# Tuning a minibinder against SH3 domain-binding glutamic acid-rich-like protein 2

The starting design is a 67-residue minibinder that rests its first and fourth helices against bovine SH3 domain-binding glutamic acid-rich-like protein 2.

Target sequence: MVIRVFLASSSGFVAIKKKQQDVVRFLEANKIEFEEVDITMSEEQRQWMYKNIPPEKKPAQGNPLPPQIFNDDQYCGDYDSFFESKESNTVFSFLGLKSQLASKAES

Starting binder sequence: SKEYYYDFYYYLKKNYPEPPEKYKEFLKYIEKGDKKKMKKLLKKMIKESKDEKLISAYKLFIWFFLD

The binder's Phe8, Phe61, Phe64 and Phe65 gather around Phe13 in a target loop. On helix 1, binder Tyr4 meets target Ala15, Ile16 and Leu65. On helix 4, binder Leu60 lies against target Thr40 and Arg46, while binder Trp63 contacts target Arg46, Met49, Tyr50 and Asn63. All replacements below are in the binder.

However plausible, the structures and binding effects described here are computed, not measured.

## 1. Position 60

Q: What does p.Leu60Trp do to the starting design?

A: Predicted binding is essentially unchanged, so the starting design remains the current lead. The larger ring keeps target Thr40 and Arg46 and also reaches target Ser11 and Ile39. Among other shifts, binder Trp63 loses target Met49 and Tyr50, so gains and losses may cancel.

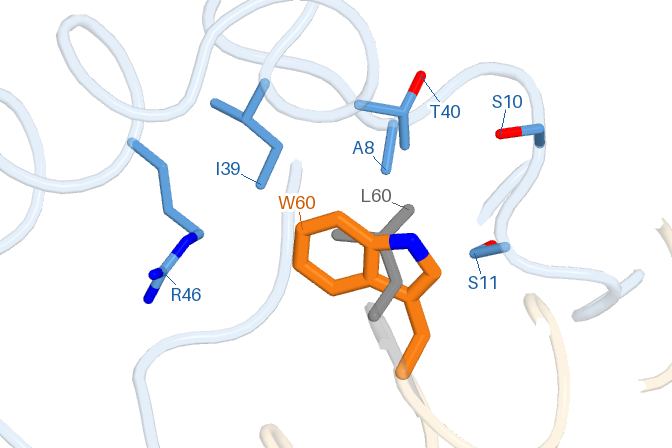
The p.Leu60Trp site, with the old side chain gray, the new one orange and target residues, including Ser11, Ile39, Thr40 and Arg46, blue. Dashes in these pictures mark polar contacts in a single prediction; a bond that most other predictions lack is treated as absent in the text.

## 2. Positions 4, 8 and 65

Q: How does a variant with p.Tyr4Trp, p.Phe8Val and p.Phe65Ile fare?

A: Predicted affinity decreases, and the variant is dropped. It cannot be placed reliably, so its contacts are unknown. Both phenylalanines lay against target Phe13, which smaller, branched side chains may cover poorly, though extra bulk at position 4 could also contribute.

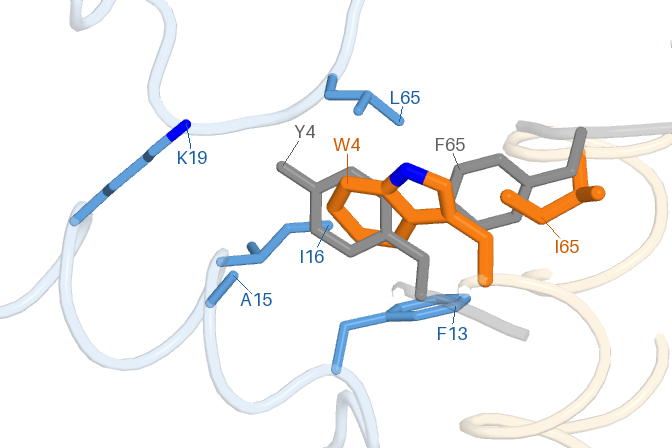
Replacements p.Tyr4Trp and p.Phe65Ile, with target Phe13, Ala15, Ile16 and Leu65.

## 3. Positions 48, 57 and 64

Q: What follows from p.Glu48Lys, p.Ala57Phe and p.Phe64Leu?

A: Predicted binding is improved, and this variant becomes the current lead. On helix 4, Ala57 only grazed target Ser10, whereas Phe57 meets target Phe13. Binder Leu64 gives up target Phe13 and Ile39 but keeps target Leu65 and Pro66, nonpolar partners suited to leucine. Binder Asp7 also gains a hydrogen bond to the backbone of target Val14. Position 48, on helix 3, has no lasting contact either way. This variant alone cannot apportion the credit.

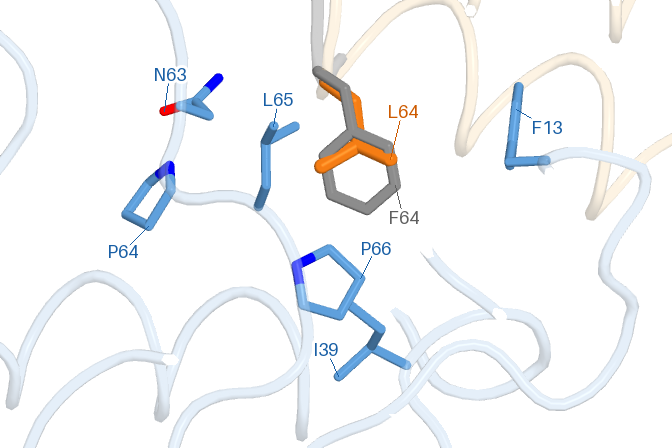
Replacement p.Phe64Leu, with target Phe13, Ile39, Leu65 and Pro66.

## 4. Positions 3, 7 and 64

Q: What is the effect of p.Glu3Trp, p.Asp7Tyr and p.Leu64Ser?

A: Predicted affinity falls sharply, and the current lead stays. No dependable pose emerges. Small, polar serine probably cannot replace leucine against target Leu65 and Pro66, and tyrosine may disrupt the bond from Asp7 to target Val14. Binder Glu3 had only brushed target Ala15.

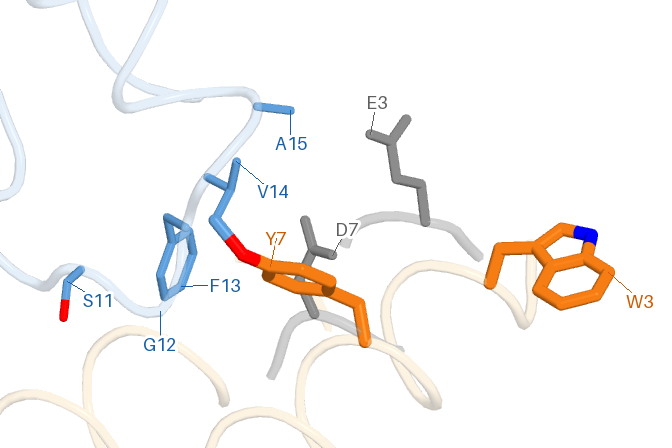
Replacements p.Asp7Tyr and p.Glu3Trp, with target Phe13, Val14 and Ala15.

## 5. Positions 7, 59 and 65

Q: How do p.Asp7Phe, p.Lys59Tyr and p.Phe65Ile compare with the current lead?

A: They bring a large predicted loss and are discarded. The new arrangement is uncertain, but these replacements remove the side chains that hydrogen-bonded to target Val14, formed a salt bridge with target Glu43, and laid a ring against target Phe13 and Leu65. Any of these could matter.

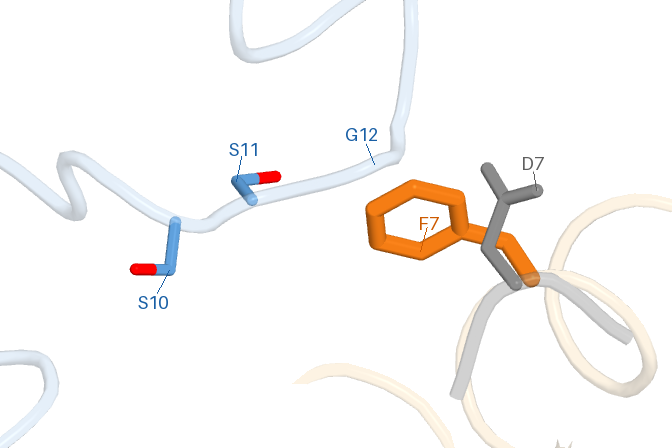
Replacement p.Asp7Phe, with the old binder laid onto the new pose beside target Ser10, Ser11 and Gly12.

## 6. Positions 8, 52 and 60

Q: What happens with p.Phe8Ile, p.Glu52Arg and p.Leu60Lys?

A: Predicted binding is greatly reduced, so none is kept. The model finds no trustworthy placement. Leu60 sat against target Ile39, Thr40 and Arg46, where lysine would put a positive charge beside another. Losing the Phe8 ring at target Phe13 may add to the cost, while binder Glu52 had hardly reached target Met41.

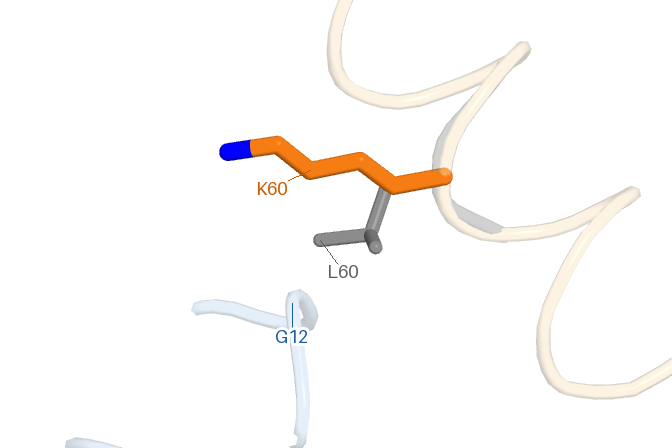
Replacement p.Leu60Lys, with the old binder overlaid on the new pose near target Gly12.

## 7. Positions 56, 61 and 65

Q: What comes of combining p.Ser56Leu, p.Phe61Gln and p.Phe65Trp?

A: Predicted affinity decreases steeply, leaving the current lead in place. Without a reliable pose, explanations are tentative. Glutamine removes a nonpolar partner of target Phe13, leucine may crowd target Thr40 and Met41, and tryptophan may not fit where binder Phe65 did.

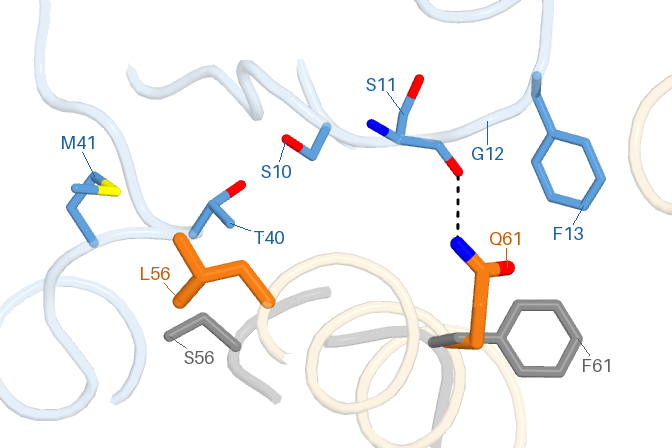
Replacements p.Ser56Leu and p.Phe61Gln, with target Phe13, Thr40 and Met41.

## 8. Positions 56, 63 and 64

Q: How does the design respond to p.Ser56His, p.Trp63Glu and p.Leu64Tyr?

A: A large predicted loss rules this variant out, and its position on the target is unresolved. Trp63 spanned target Arg46, Met49, Tyr50, Asn63 and Pro64, a broad surface that glutamate is unlikely to cover. Larger side chains at binder positions 56 and 64 may also interfere.

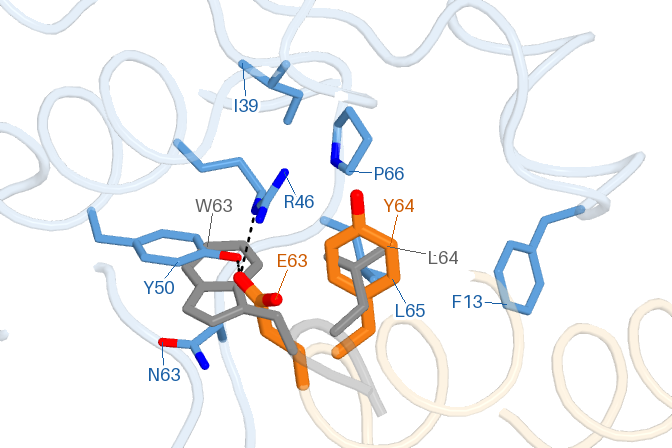
Replacements p.Trp63Glu and p.Leu64Tyr, with target Arg46, Tyr50, Asn63, Leu65 and Pro66.

## 9. Positions 48, 57 and 58

Q: What results from p.Lys48Glu, p.Phe57Ala and p.Tyr58Arg?

A: Predicted affinity holds about level, and the current lead is retained. Ala57 loses target Phe13 and only skims target Ser10 and Thr40, while positions 48 and 58 make no stable contact before or after. Undoing two replacements from variant 3 at little cost suggests that p.Phe64Leu drove that gain, although p.Tyr58Arg clouds the comparison.

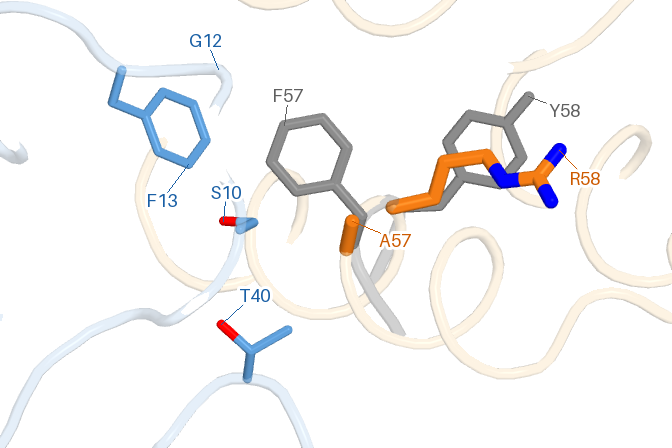
Replacements p.Phe57Ala and p.Tyr58Arg, with target Ser10, Phe13 and Thr40.

## 10. Position 56

Q: What does p.Ser56Ala do by itself?

A: Predicted affinity rises, and Ala56 joins the current lead. Both side chains rest against target Thr40 and Met41, so the contacts do not explain the gain. Alanine may help by favoring the helix or by avoiding a partly buried hydroxyl.

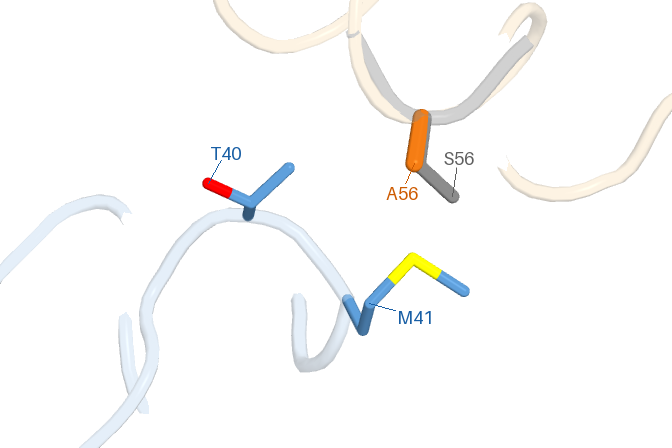
Replacement p.Ser56Ala, with target Thr40 and Met41.

## 11. Positions 52, 63 and 65

Q: How does a variant carrying p.Glu52Trp, p.Trp63Thr and p.Phe65Met fare?

A: Predicted binding is strongly reduced, and the variant is set aside. No convincing complex is modelled. Threonine seems too small for the surface around target Arg46 and Tyr50, and methionine offers no ring to target Phe13. Neither effect can be separated from the added bulk at position 52, near target Met41.

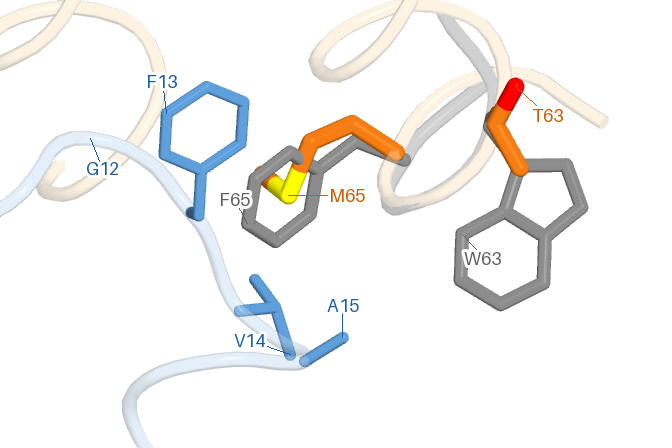
Replacements p.Trp63Thr and p.Phe65Met, with the old binder laid onto the new pose near target Gly12, Phe13, Val14 and Ala15.

## 12. Positions 7 and 57

Q: What is the effect of p.Asp7Glu with p.Phe57Gln?

A: Predicted affinity increases, and both are carried forward. Asp7 had only slight contact once Ala56 was in place, whereas the longer Glu7 lies against target Phe13 and hydrogen-bonds to the backbone of target Val14. Binder Gln57 trades contact with target Phe13 for hydrogen bonds to the backbone and side chain of target Ser10. Both plausibly satisfy polar groups on the target, but their separate contributions are unknown.

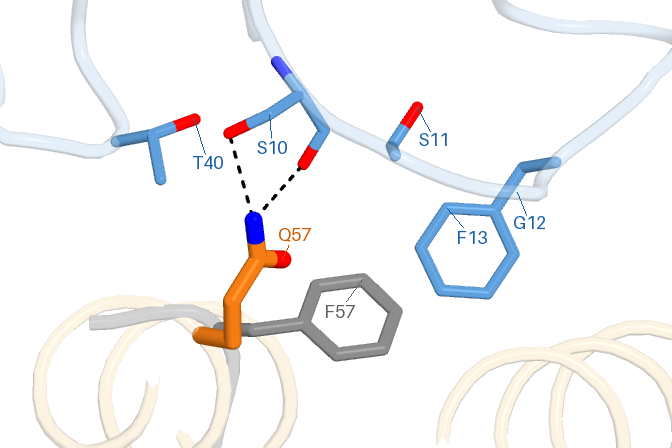
Replacement p.Phe57Gln, with target Ser10, Ser11, Gly12 and Phe13.

## 13. Position 14

Q: What follows from the charge reversal p.Lys14Glu?

A: Predicted affinity falls, so Lys14 stays. Neither residue holds a contact with the target from this helix 1 position, suggesting an indirect effect. Binder Glu7 loses its bond to target Val14, and binder Gln57 its bond to the side chain of target Ser10. New hydrogen bonds, from Tyr11 to target Ser10 and from Gln57 to the backbone of target Ser9, apparently do not compensate.

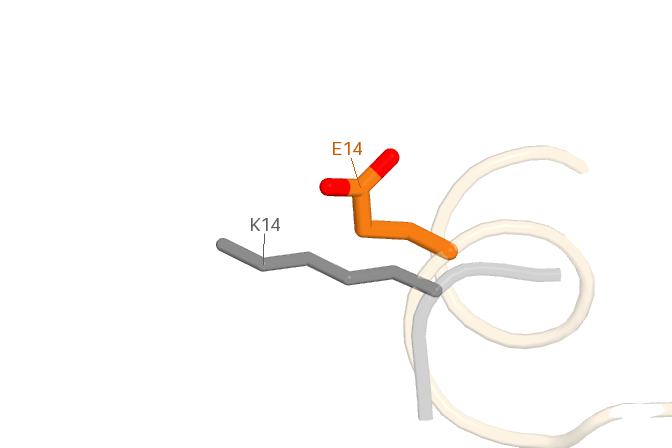
Replacement p.Lys14Glu, with no target residue close enough to be drawn.

## 14. Position 65

Q: What does p.Phe65Val do by itself?

A: It causes a large predicted loss, and Phe65 is kept. Valine still touches target Phe13 but no longer reaches target Leu65. Binder Tyr4 also loses target Ile16 and Leu65, and binder Leu60 loses target Ile39. Although new contacts appear elsewhere, the ring seems to seat the wider interface, which fits the predicted loss in every variant that replaces it.

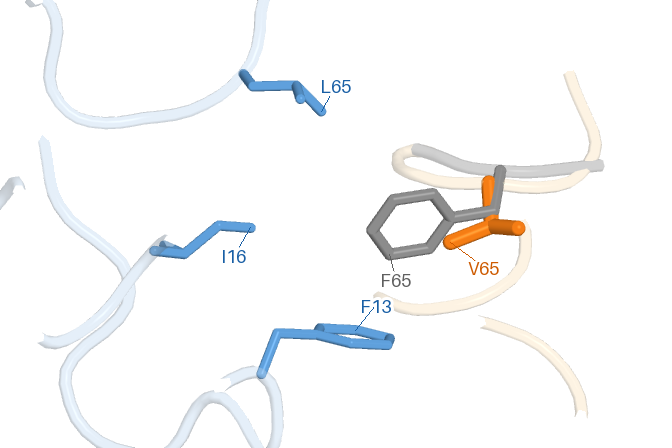
Replacement p.Phe65Val, with target Phe13, Ile16 and Leu65.

## What this target wants from a binder

The best design is variant 12, which carries p.Asp7Glu, p.Glu48Lys, p.Ser56Ala, p.Ala57Gln and p.Phe64Leu relative to the start. Its predicted binding is greatly improved over the starting design, and its interface is modelled with moderate confidence.

Final binder sequence: SKEYYYEFYYYLKKNYPEPPEKYKEFLKYIEKGDKKKMKKLLKKMIKKSKDEKLIAQYKLFIWLFLD

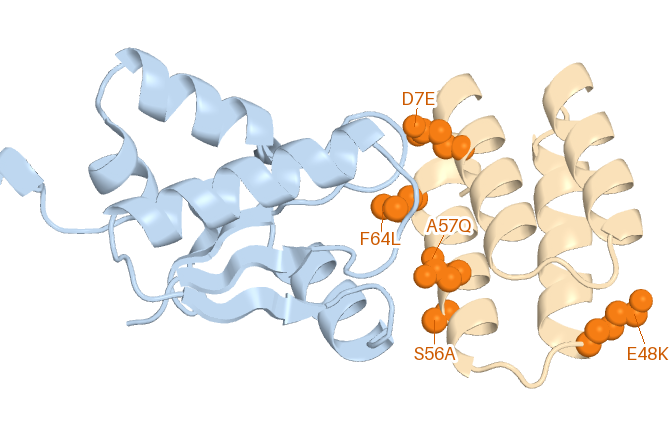
The whole final complex, with the target pale blue, the binder pale orange and side chains that differ from the start as orange spheres.

The predictions favor aromatic binder residues Tyr4, Phe8, Phe61 and Phe65 around target Phe13, with the clearest evidence for Phe65. They also favor a broad ring at position 63 against target Arg46 and Tyr50, leucine at 64 against target Leu65 and Pro66, and a small alanine at 56. Position 60 accepts either leucine or tryptophan.

Around this core, the favored design pairs Glu7 with the backbone of target Val14, Gln57 with target Ser10, and Lys59 with target Glu43.

The predictions argue against shrinking Phe65 to valine or reversing the charge of Lys14. Less certainly, because these replacements come only in combinations, they disfavor aromatic residues at 7, smaller branched residues at 8, bulk at 56, and polar or charged replacements at 60, 61, 63 and 64.